An antibody Fv against a bacterial cupin domain

Our starting design was an antibody Fv set against a bacterial ChrR-like cupin domain-containing protein. Every structure and every effect on binding here came from prediction, and none was measured.

The target: MAKKQQEIHEVESIPWRPVENCPGVYEKILNYDPETGSVTRLLKYEPGTRTEEVLVHDFYEEILVLEGTLIDVRKNLVFKKGYYGYRHPGMEHGPYYSPDGMITFEIRTYECKKDKGHGEVESDDRG

The starting design: VH: EVQLVESGGGLVQPGGSLRLSCAASGFTFNGLSNHWVRQAPGKGLEWVAYIILIDGKTYYADSVKGRFTISADTSKNTAYLQMNSLRAEDTAVYYCAREGVTSKSTTGGKFYWGQGTLVTVSS VL: DIQMTQSPSSLSASVGDRVTITCRASQSIGSFVAWYQQKPGKAPKLLIYSASKLESGVPSRFSGSRSGTDFTLTISSLQPEDFATYYCQQFYGRSFTFGQGTKVEIK

Modelled complex:
């Protein structure tokens, strides 16, 4: 299965939706794969937004900063328009602060592993 | 040990100017921002301004916009507050404060404070 | 700007009393609140950061909590050295406003 096929189209009219329990953070889902959970989205921080957690994800993530500024507070790094990142699962990032607000384009990708169910990962290490 | 030491306070006439300094020392952690907070005699604490140390962006309380300028010189580990067009209501003890982040604190919000420096604006 | 409404403005209490001071934020600000103690002629001293985390060296009789936009500082058993003025501070957004303060006086 894959994300739904879509022609190039205007996204301005798609409403921003608040991200649950994240004041000042909004998302616009552009596409998703219901079988894997992979997502393409825009993410927005309103000016002044801070987040509370160091994040660690179980997916691959591509990020492009489209507007504004994002500070990774713990790492003391600033990201701004035109910055690109690619994260493997397990990479720590955040918490964030965005005094002037920001918008990113983001792709979350789950890799399928052979014959693994939704439960426990089974590994065969016969050497 | 982390220390912040303010200097440059004193007596100045209305309409005058004064420059405060905040020398930082003993830092063994990343600083996010440097702040000025003031306290008029017998009154509460009032945030004045801050600067994000990594990119130099500045933010001001409405009461001081256009009159005060915060800056930092990272090579001297020193922040400054240039105060112009001073008014009687600017009379206060001015504290320097710095927001730090530790390896165990993930949200920030630990502020380290100096001792304060008194600014008196009077004829 | 985010306003922090602190109450009460003052209170009288005896050694051993439980003291509660509250701040209400004018909007949702997560846990981005600090609490300070200030004695006359001294700089503010950090007690609580991130709404509920106790600063190193601060006695365990001090605690902080959050319920939505309401934040509370509690002193479980007031000691003689706790007579001071207390401030909440929000550090969300791009202004870092303080509550107006609560003076805790000996009864």
């Amino acid at each position: 299965m894959a994300k739904k096929q879509q022609e190039i189209h205007e996204v301005e009219s798609i409403p921003w939706r608040p991200v649950e329990n994240c004041p000042g953070v909004y998302e616009k889902i552009l596409n998703y794969d219901p079988e894997t959970g992979s997502v393409t989205r825009l993410l927005k921080y309103e000016p002044g937004t801070r987040t509370e957690e160091v994040l660690v994800h179980d997916f691959y993530e591509e990020i492009l900063v489209l507007e504004g500024t994002l500070i990774d507070v713990r790492k003391n790094l600033v990201f701004k328009k035109g910055y690109y990142g690619y994260r493997h699962p397990g990479m720590e990032h955040g918490p964030y602060y965005s005094p002037d607000g920001m918008i990113t384009f983001e792709i979350r990708t789950y890799e399928c592993k052979k014959d693994k169910g939704h439960g426990e990962v089974e590994s065969d290490d016969r050497g | 040990e982390v220390q912040l030491v303010e200097s440059g306070g004193g007596l100045v006439q209305p309409g005058g100017s004064l420059r405060l300094s905040c020398a930082a020392s003993g830092f063994t952690f990343n600083g996010l921002s440097n702040h000025w907070v003031r306290q008029a005699p017998g009154k509460g604490l009032e945030w004045v301004a801050y600067i994000i140390l990594i990119d130099g962006k500045t933010y001001y309380a409405d009461s001081v916009k256009g009159r005060f300028t915060i800056s930092a010189d990272t090579s001297k580990n020193t922040a400054y507050l240039q105060m112009n067009s001073l008014r009687a209501e600017d009379t206060a003890v001015y504290y320097c404060a710095r927001e730090g982040v530790t390896s165990k604190s993930t949200t920030g919000g630990k502020f380290y404070w100096g001792q304060g420096t008194l600014v008196t604006v009077s004829s | 700007d985010i306003q922090m409404t602190q109450s009460p403005s003052s209170l009288s209490a005896s050694v051993g009393d439980r003291v509660t001071i509250t701040c209400r934020a004018s909007q949702s600000i997560g846990s981005f609140v600090a609490w300070y103690q200030q004695k006359p002629g001294k700089a503010p001293k950090l007690l609580i950061y991130s709404a509920s985390k106790l600063e190193s060296g601060v006695p365990s009789r001090f605690s902080g909590s959050r319920s939505g936009t309401d934040f509370t500082l509690t002193i479980s058993s007031l000691q003689p050295e706790d007579f001071a003025t207390y401030y909440c501070q929000q550090f969300y957004g791009r202004s870092f406003t303080f509550g107006q303060g609560t003076k805790v006086e000996i009864k």

We numbered each chain sequentially, calling the heavy chain HC and the light chain LC. The LC loops lay along target residues 48 to 52, while HC Glu99 formed a salt bridge with target Arg50. CDR-H2 covered target Ile71, Tyr97 and residues 76 to 78, and HC Lys57, HC Tyr59 and LC Arg94 converged on target Asp100. Each round mutated the incumbent, the best design so far.

We began with LC S31K/F32Y, whose predicted effect was much weaker binding. LC Lys31 replaced the serine's hydrogen bonds to target Glu52 with a salt bridge. LC Tyr32 gained a hydrogen bond to the backbone of target Arg50 but left Thr51 and Glu52. The new polar links perhaps could not repay the lost close fit.

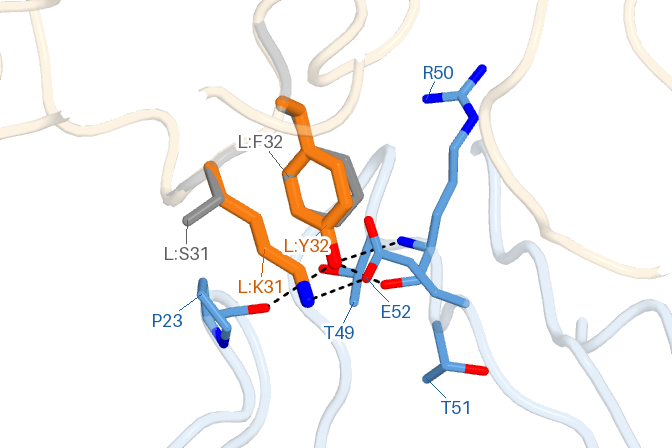
LC S31K/F32Y near target Arg50 and Glu52, with the old binder laid onto the new pose, old side chains gray, new ones orange and target residues blue. Only one of the repeated predictions is pictured each time, with dashes for its possible hydrogen bonds; only those that persist from model to model count as bonds in the text.

In round two, HC L32P/T106S with LC F32Y was predicted to render the binder far less potent. The model could not place it reliably, so the cause stayed unclear. Both HC mutations trimmed side chains that had touched nonpolar target residues, Val73 for Leu32, and Val54 and Pro95 for Thr106.

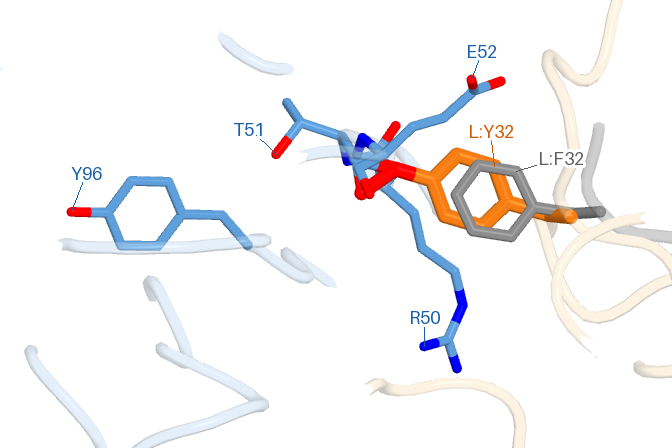
LC F32Y beside target Arg50, Thr51 and Glu52.

Modeling suggested that HC I54H with LC R94Y greatly loosened binding. No dependable pose emerged. Histidine may have been too polar to replace HC Ile54 against target Leu77 and Val78, and tyrosine could not reproduce the salt bridge from LC Arg94 to target Asp100.

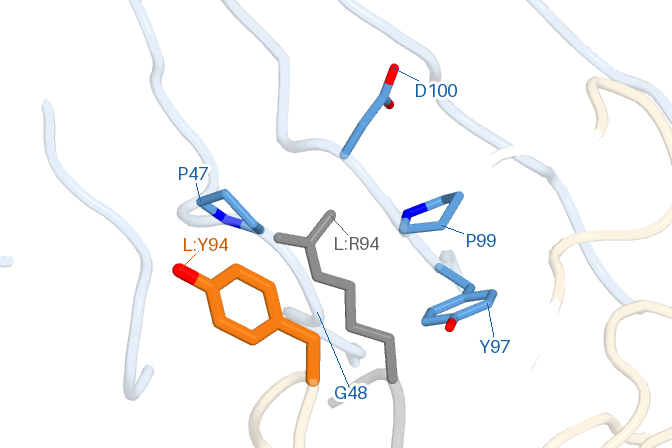
LC R94Y near target Pro99 and Asp100.

The LC F91M/R94N variant was expected to bind about as well as the incumbent, which stayed. LC Met91 lost the ring's packing against target Arg50 but kept the backbone hydrogen bond. LC Asn94 still held target Pro99 and gained a hydrogen bond to Tyr97. Both it and HC Tyr59 let go of target Asp100, so those links appeared replaceable.

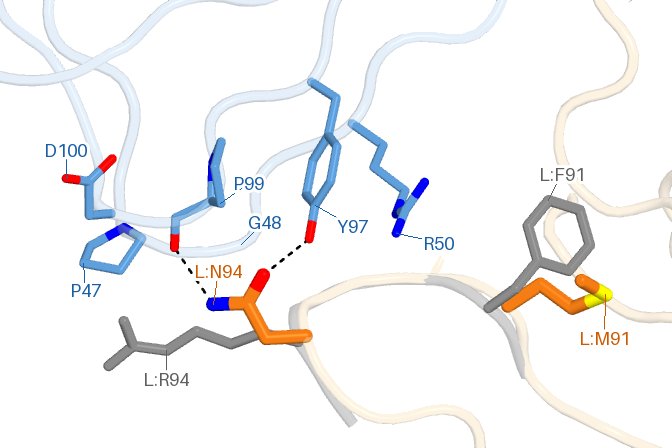
LC F91M/R94N with target Arg50, Tyr97, Pro99 and Asp100.

According to the prediction, HC L32N/Y59V made the binder far worse at holding the target. Its placement was uncertain. A polar amide had replaced the leucine against target Val73, and valine lacked the tyrosine's reach toward target Pro99 and Asp100; either could have mattered.

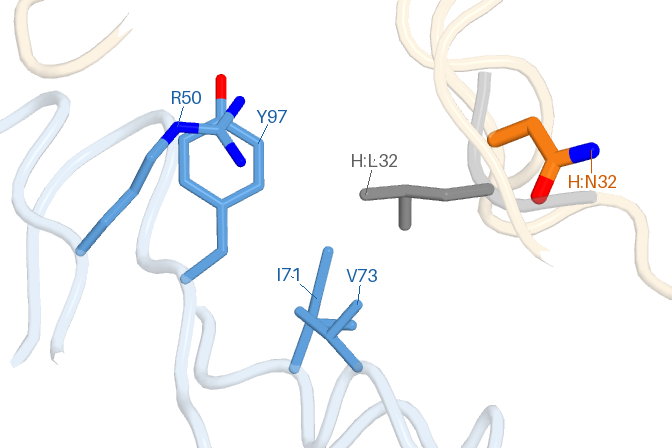
HC L32N near target Ile71 and Val73.

LC S31T/G93A was expected to hinder binding severely, and it too gave no trustworthy pose. LC Ser31 had hydrogen-bonded to target Glu52, and the backbone of LC Gly93 to target Gly48 and Tyr97. Such close approaches may leave no room for an extra methyl group.

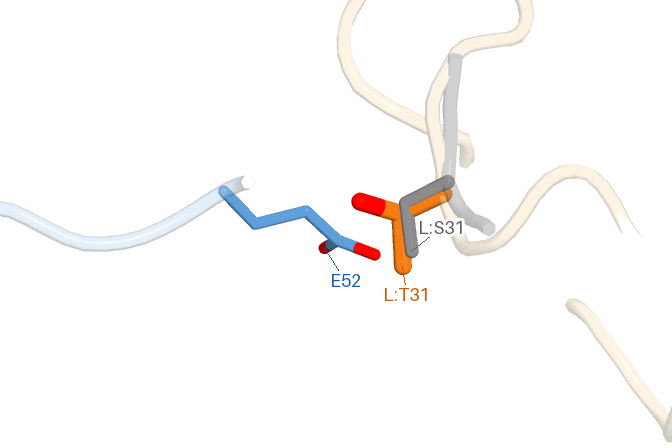
LC S31T beside target Glu52, with the variant laid onto the earlier pose.

The predicted effect of HC E99D with LC R94Q was weaker binding. The shorter HC Asp99 only grazed target Arg50, losing the salt bridge. LC Gln94 kept target Pro99 and added Pro47, but gave up Asp100. Since round four had tolerated that last loss, the shortened acid was the likelier cause.

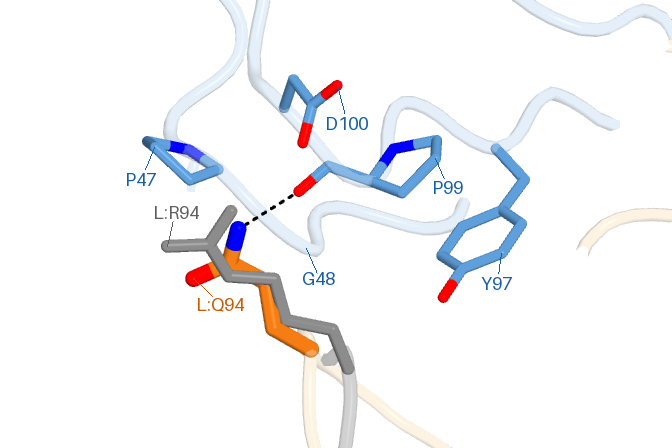
LC R94Q among target Pro47, Pro99 and Asp100.

HC V101Y with LC Y92W was predicted to make the binder more potent, and became the incumbent. HC Tyr101 kept target Val73 and reached Arg74. LC Trp92 spread across target Pro23, Gly24, Gly48, Thr49 and Arg50, hydrogen-bonding to the backbone of Arg50 instead of Pro23. Glycines leave a surface open to a broad ring, though either mutation could have supplied the gain.

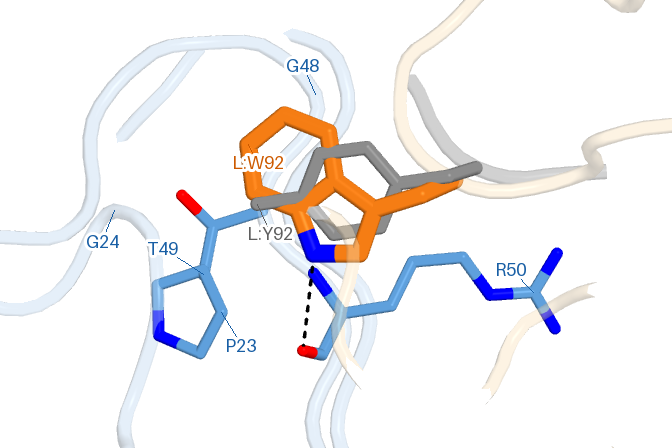
LC Y92W with target Pro23, Gly24 and Gly48 to Arg50.

The modeled complex suggested that HC L32Y with LC S28T loosened binding. HC Tyr32 retained target Val73 and added a hydrogen bond to Arg50, while LC Thr28 touched target Pro23 as the serine had. These contacts did not explain the decline.

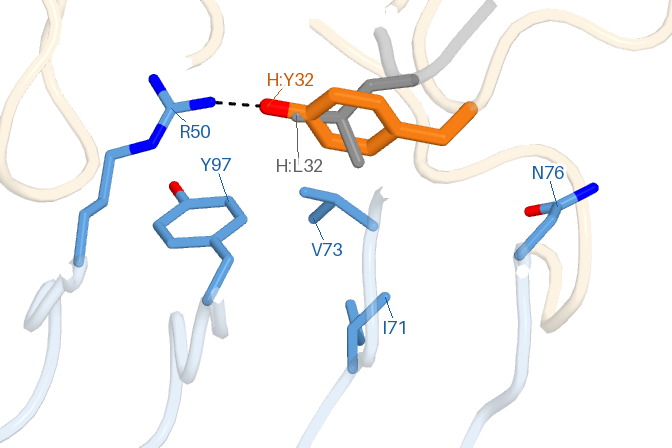
HC L32Y near target Arg50 and Val73.

The LC F32R/W92L variant was predicted to bind far less avidly than the incumbent. The model found no convincing arrangement. Two rings that had lain against target Arg50 were gone, and the new arginine plausibly brought a repelling charge close to it.

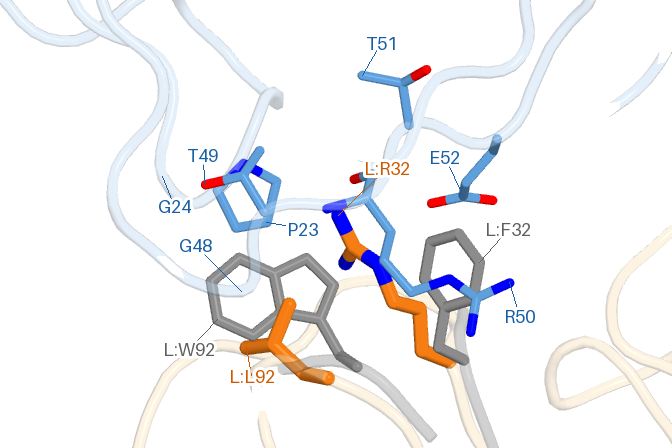
LC F32R/W92L near target Pro23 and Arg50, with the variant laid onto the earlier pose.

By the prediction, HC I54H/Y101M left the binder much worse at holding the target, with its position unresolved. Methionine removed the ring lying on target Val73 and Arg74. Histidine at HC 54 had now accompanied two large declines, although never alone.

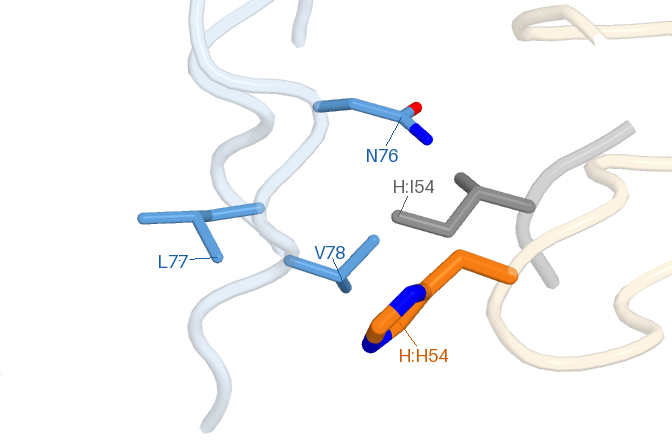
HC I54H beside target Asn76, Leu77 and Val78.

HC F29P/Y59L was computed to hinder binding greatly. In the incumbent, HC Phe29 had touched target Lys75 and Asn76; proline kept only Asn76 and may have distorted the loop. HC Leu59 made no lasting contact where tyrosine had engaged target Pro99 and Asp100.

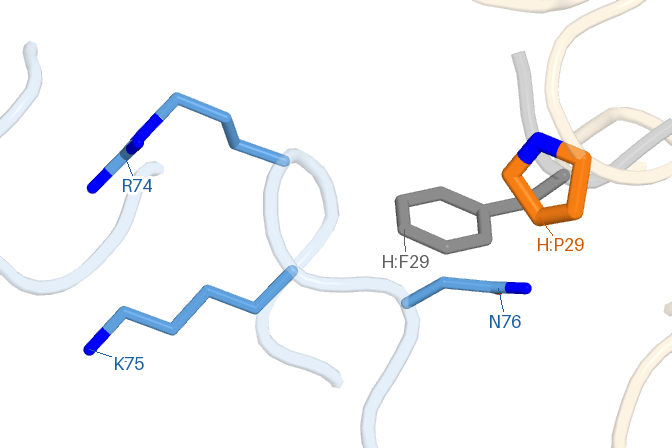
HC F29P near target Lys75 and Asn76.

For HC G109I with LC G30S/W92Y, the model predicted much weaker binding. HC Ile109 merely brushed target Arg50 and Val73, and LC Ser30 remained as peripheral as the glycine. Restoring tyrosine at LC 92 surrendered packing on target Gly24, Gly48 and Thr49, which hinted that the larger ring mattered.

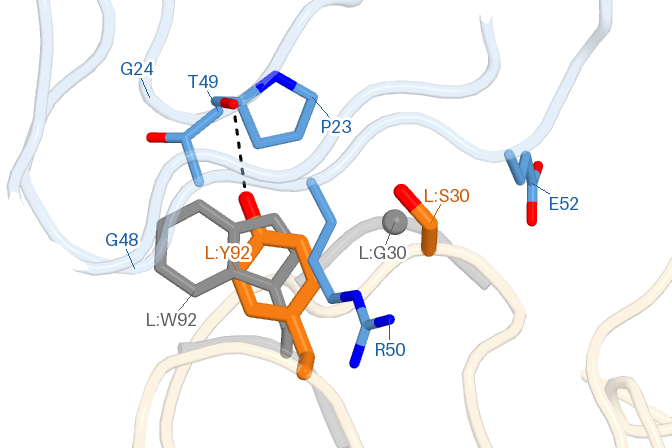
LC G30S/W92Y with target Pro23, Gly48, Arg50 and Glu52.

HC G109F with LC G30S/E55Q was expected to render the binder more potent, and was carried forward. Where glycine had made no steady contact, HC Phe109 settled against target Val73 and Pro95, and HC Tyr101 also reached Pro95. LC Ser30 stayed marginal and LC Gln55 had no stable contact, so the new hydrophobic packing seemed the best explanation.

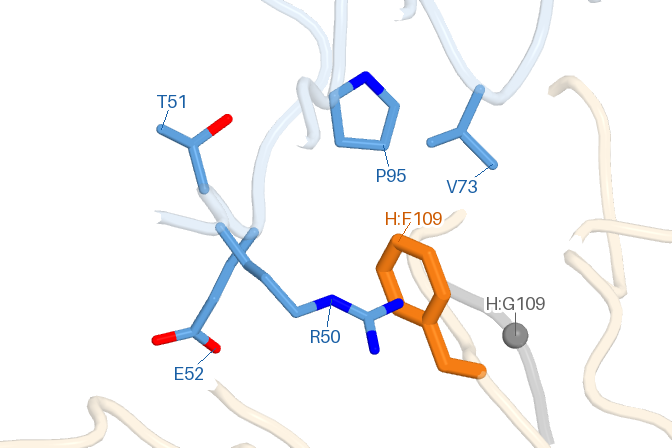
HC G109F near target Val73 and Pro95.

Modeling suggested that HC G100V/T102V tightened binding, and this became the incumbent. Neither position held the target before or after, and HC Asn30 and Leu32 lost contacts with target Asn76 and Tyr97, respectively. The valines may have steadied CDR-H3 around Tyr101, but the contacts offered no explanation.

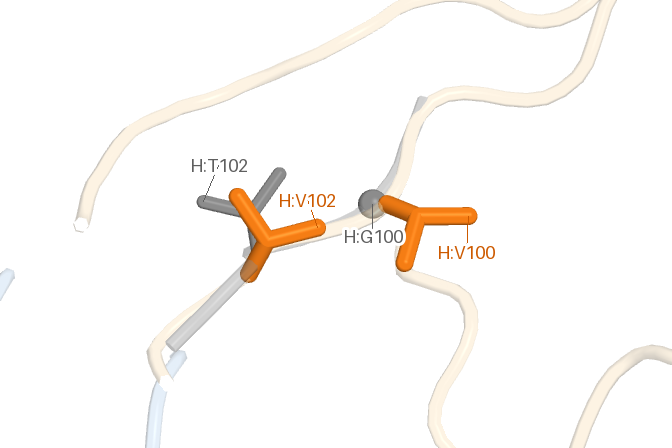
HC G100V/T102V, with no target residue close enough to draw.

The variant carrying HC Y101W and LC F32Y was expected to bind far less avidly. HC Trp101 kept the tyrosine's contacts and added target Val54 and a hydrogen bond to the Glu52 backbone. But LC Tyr32 again left target Thr51, LC Trp92 lost Gly48, and HC Ile54 lost Leu77. Perhaps the bulkier rings shifted the fit.

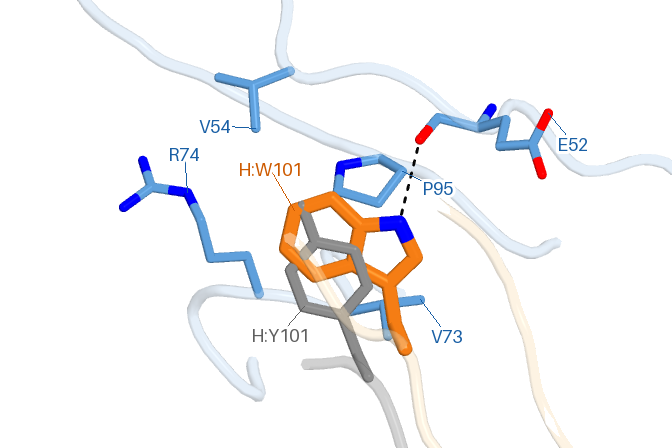
HC Y101W among target Glu52, Val54, Val73, Arg74 and Pro95.

According to the prediction, HC Y59F with LC G93H made the binder far worse at holding the target. Lacking the hydroxyl, HC Phe59 kept target Pro99 but lost Asp100. LC His93 lost the glycine's backbone hydrogen bond to target Tyr97, and neighboring LC Trp92 lost target Gly24 and Gly48, suggesting a crowded loop.

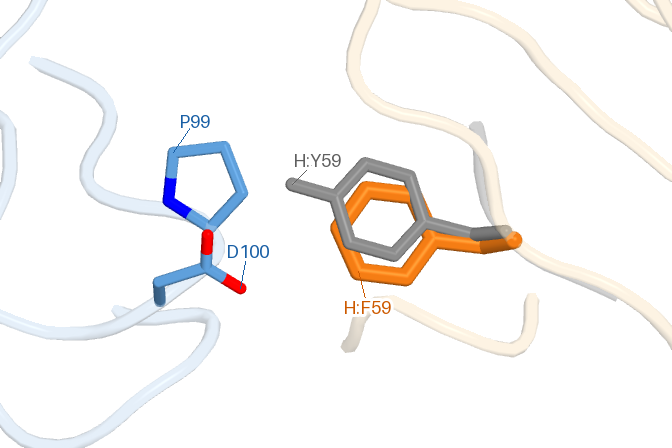
HC Y59F beside target Pro99 and Asp100.

The best design overall came from round fifteen and carried HC G100V/V101Y/T102V/G109F with LC G30S/E55Q/Y92W. It was predicted to bind far better than the start, with a confidently modeled interface.

Its sequence: VH: EVQLVESGGGLVQPGGSLRLSCAASGFTFNGLSNHWVRQAPGKGLEWVAYIILIDGKTYYADSVKGRFTISADTSKNTAYLQMNSLRAEDTAVYYCAREVYVSKSTTGFKFYWGQGTLVTVSS VL: DIQMTQSPSSLSASVGDRVTITCRASQSISSFVAWYQQKPGKAPKLLIYSASKLQSGVPSRFSGSRSGTDFTLTISSLQPEDFATYYCQQFWGRSFTFGQGTKVEIK

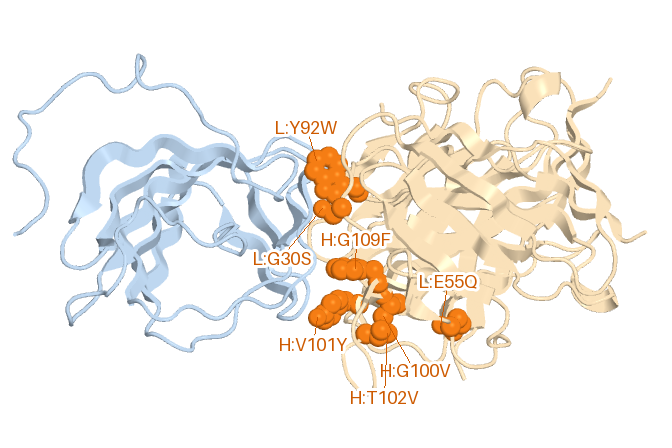
The whole final complex, with the target pale blue, the binder pale orange and side chains that differ from the start as orange spheres.

So what did this target want? The predictions favored aromatic cover on two patches: LC Trp92 over target Pro23, Gly24 and residues 48 to 50, and HC Tyr101 and Phe109 over target Val73 and Pro95. Around target Arg50 and Glu52, they favored the long acid HC Glu99, the nonpolar ring of LC Phe32 and the small LC Ser31. They also favored aliphatic HC Leu32 and Ile54, HC Tyr59 beside target Pro99, glycine at LC 93, and valines flanking HC Tyr101. LC 91 and 94 appeared more forgiving.

The predictions argued against tyrosine at LC 32, histidine at HC 54, any side chain tried at LC 93, smaller residues at LC 92, and replacing HC Tyr59. Because mutations always came in groups, these preferences remained inferences. Added hydrogen bonds and salt bridges did not ensure stronger predicted binding; the favored designs extended the packing while keeping the central contacts in place.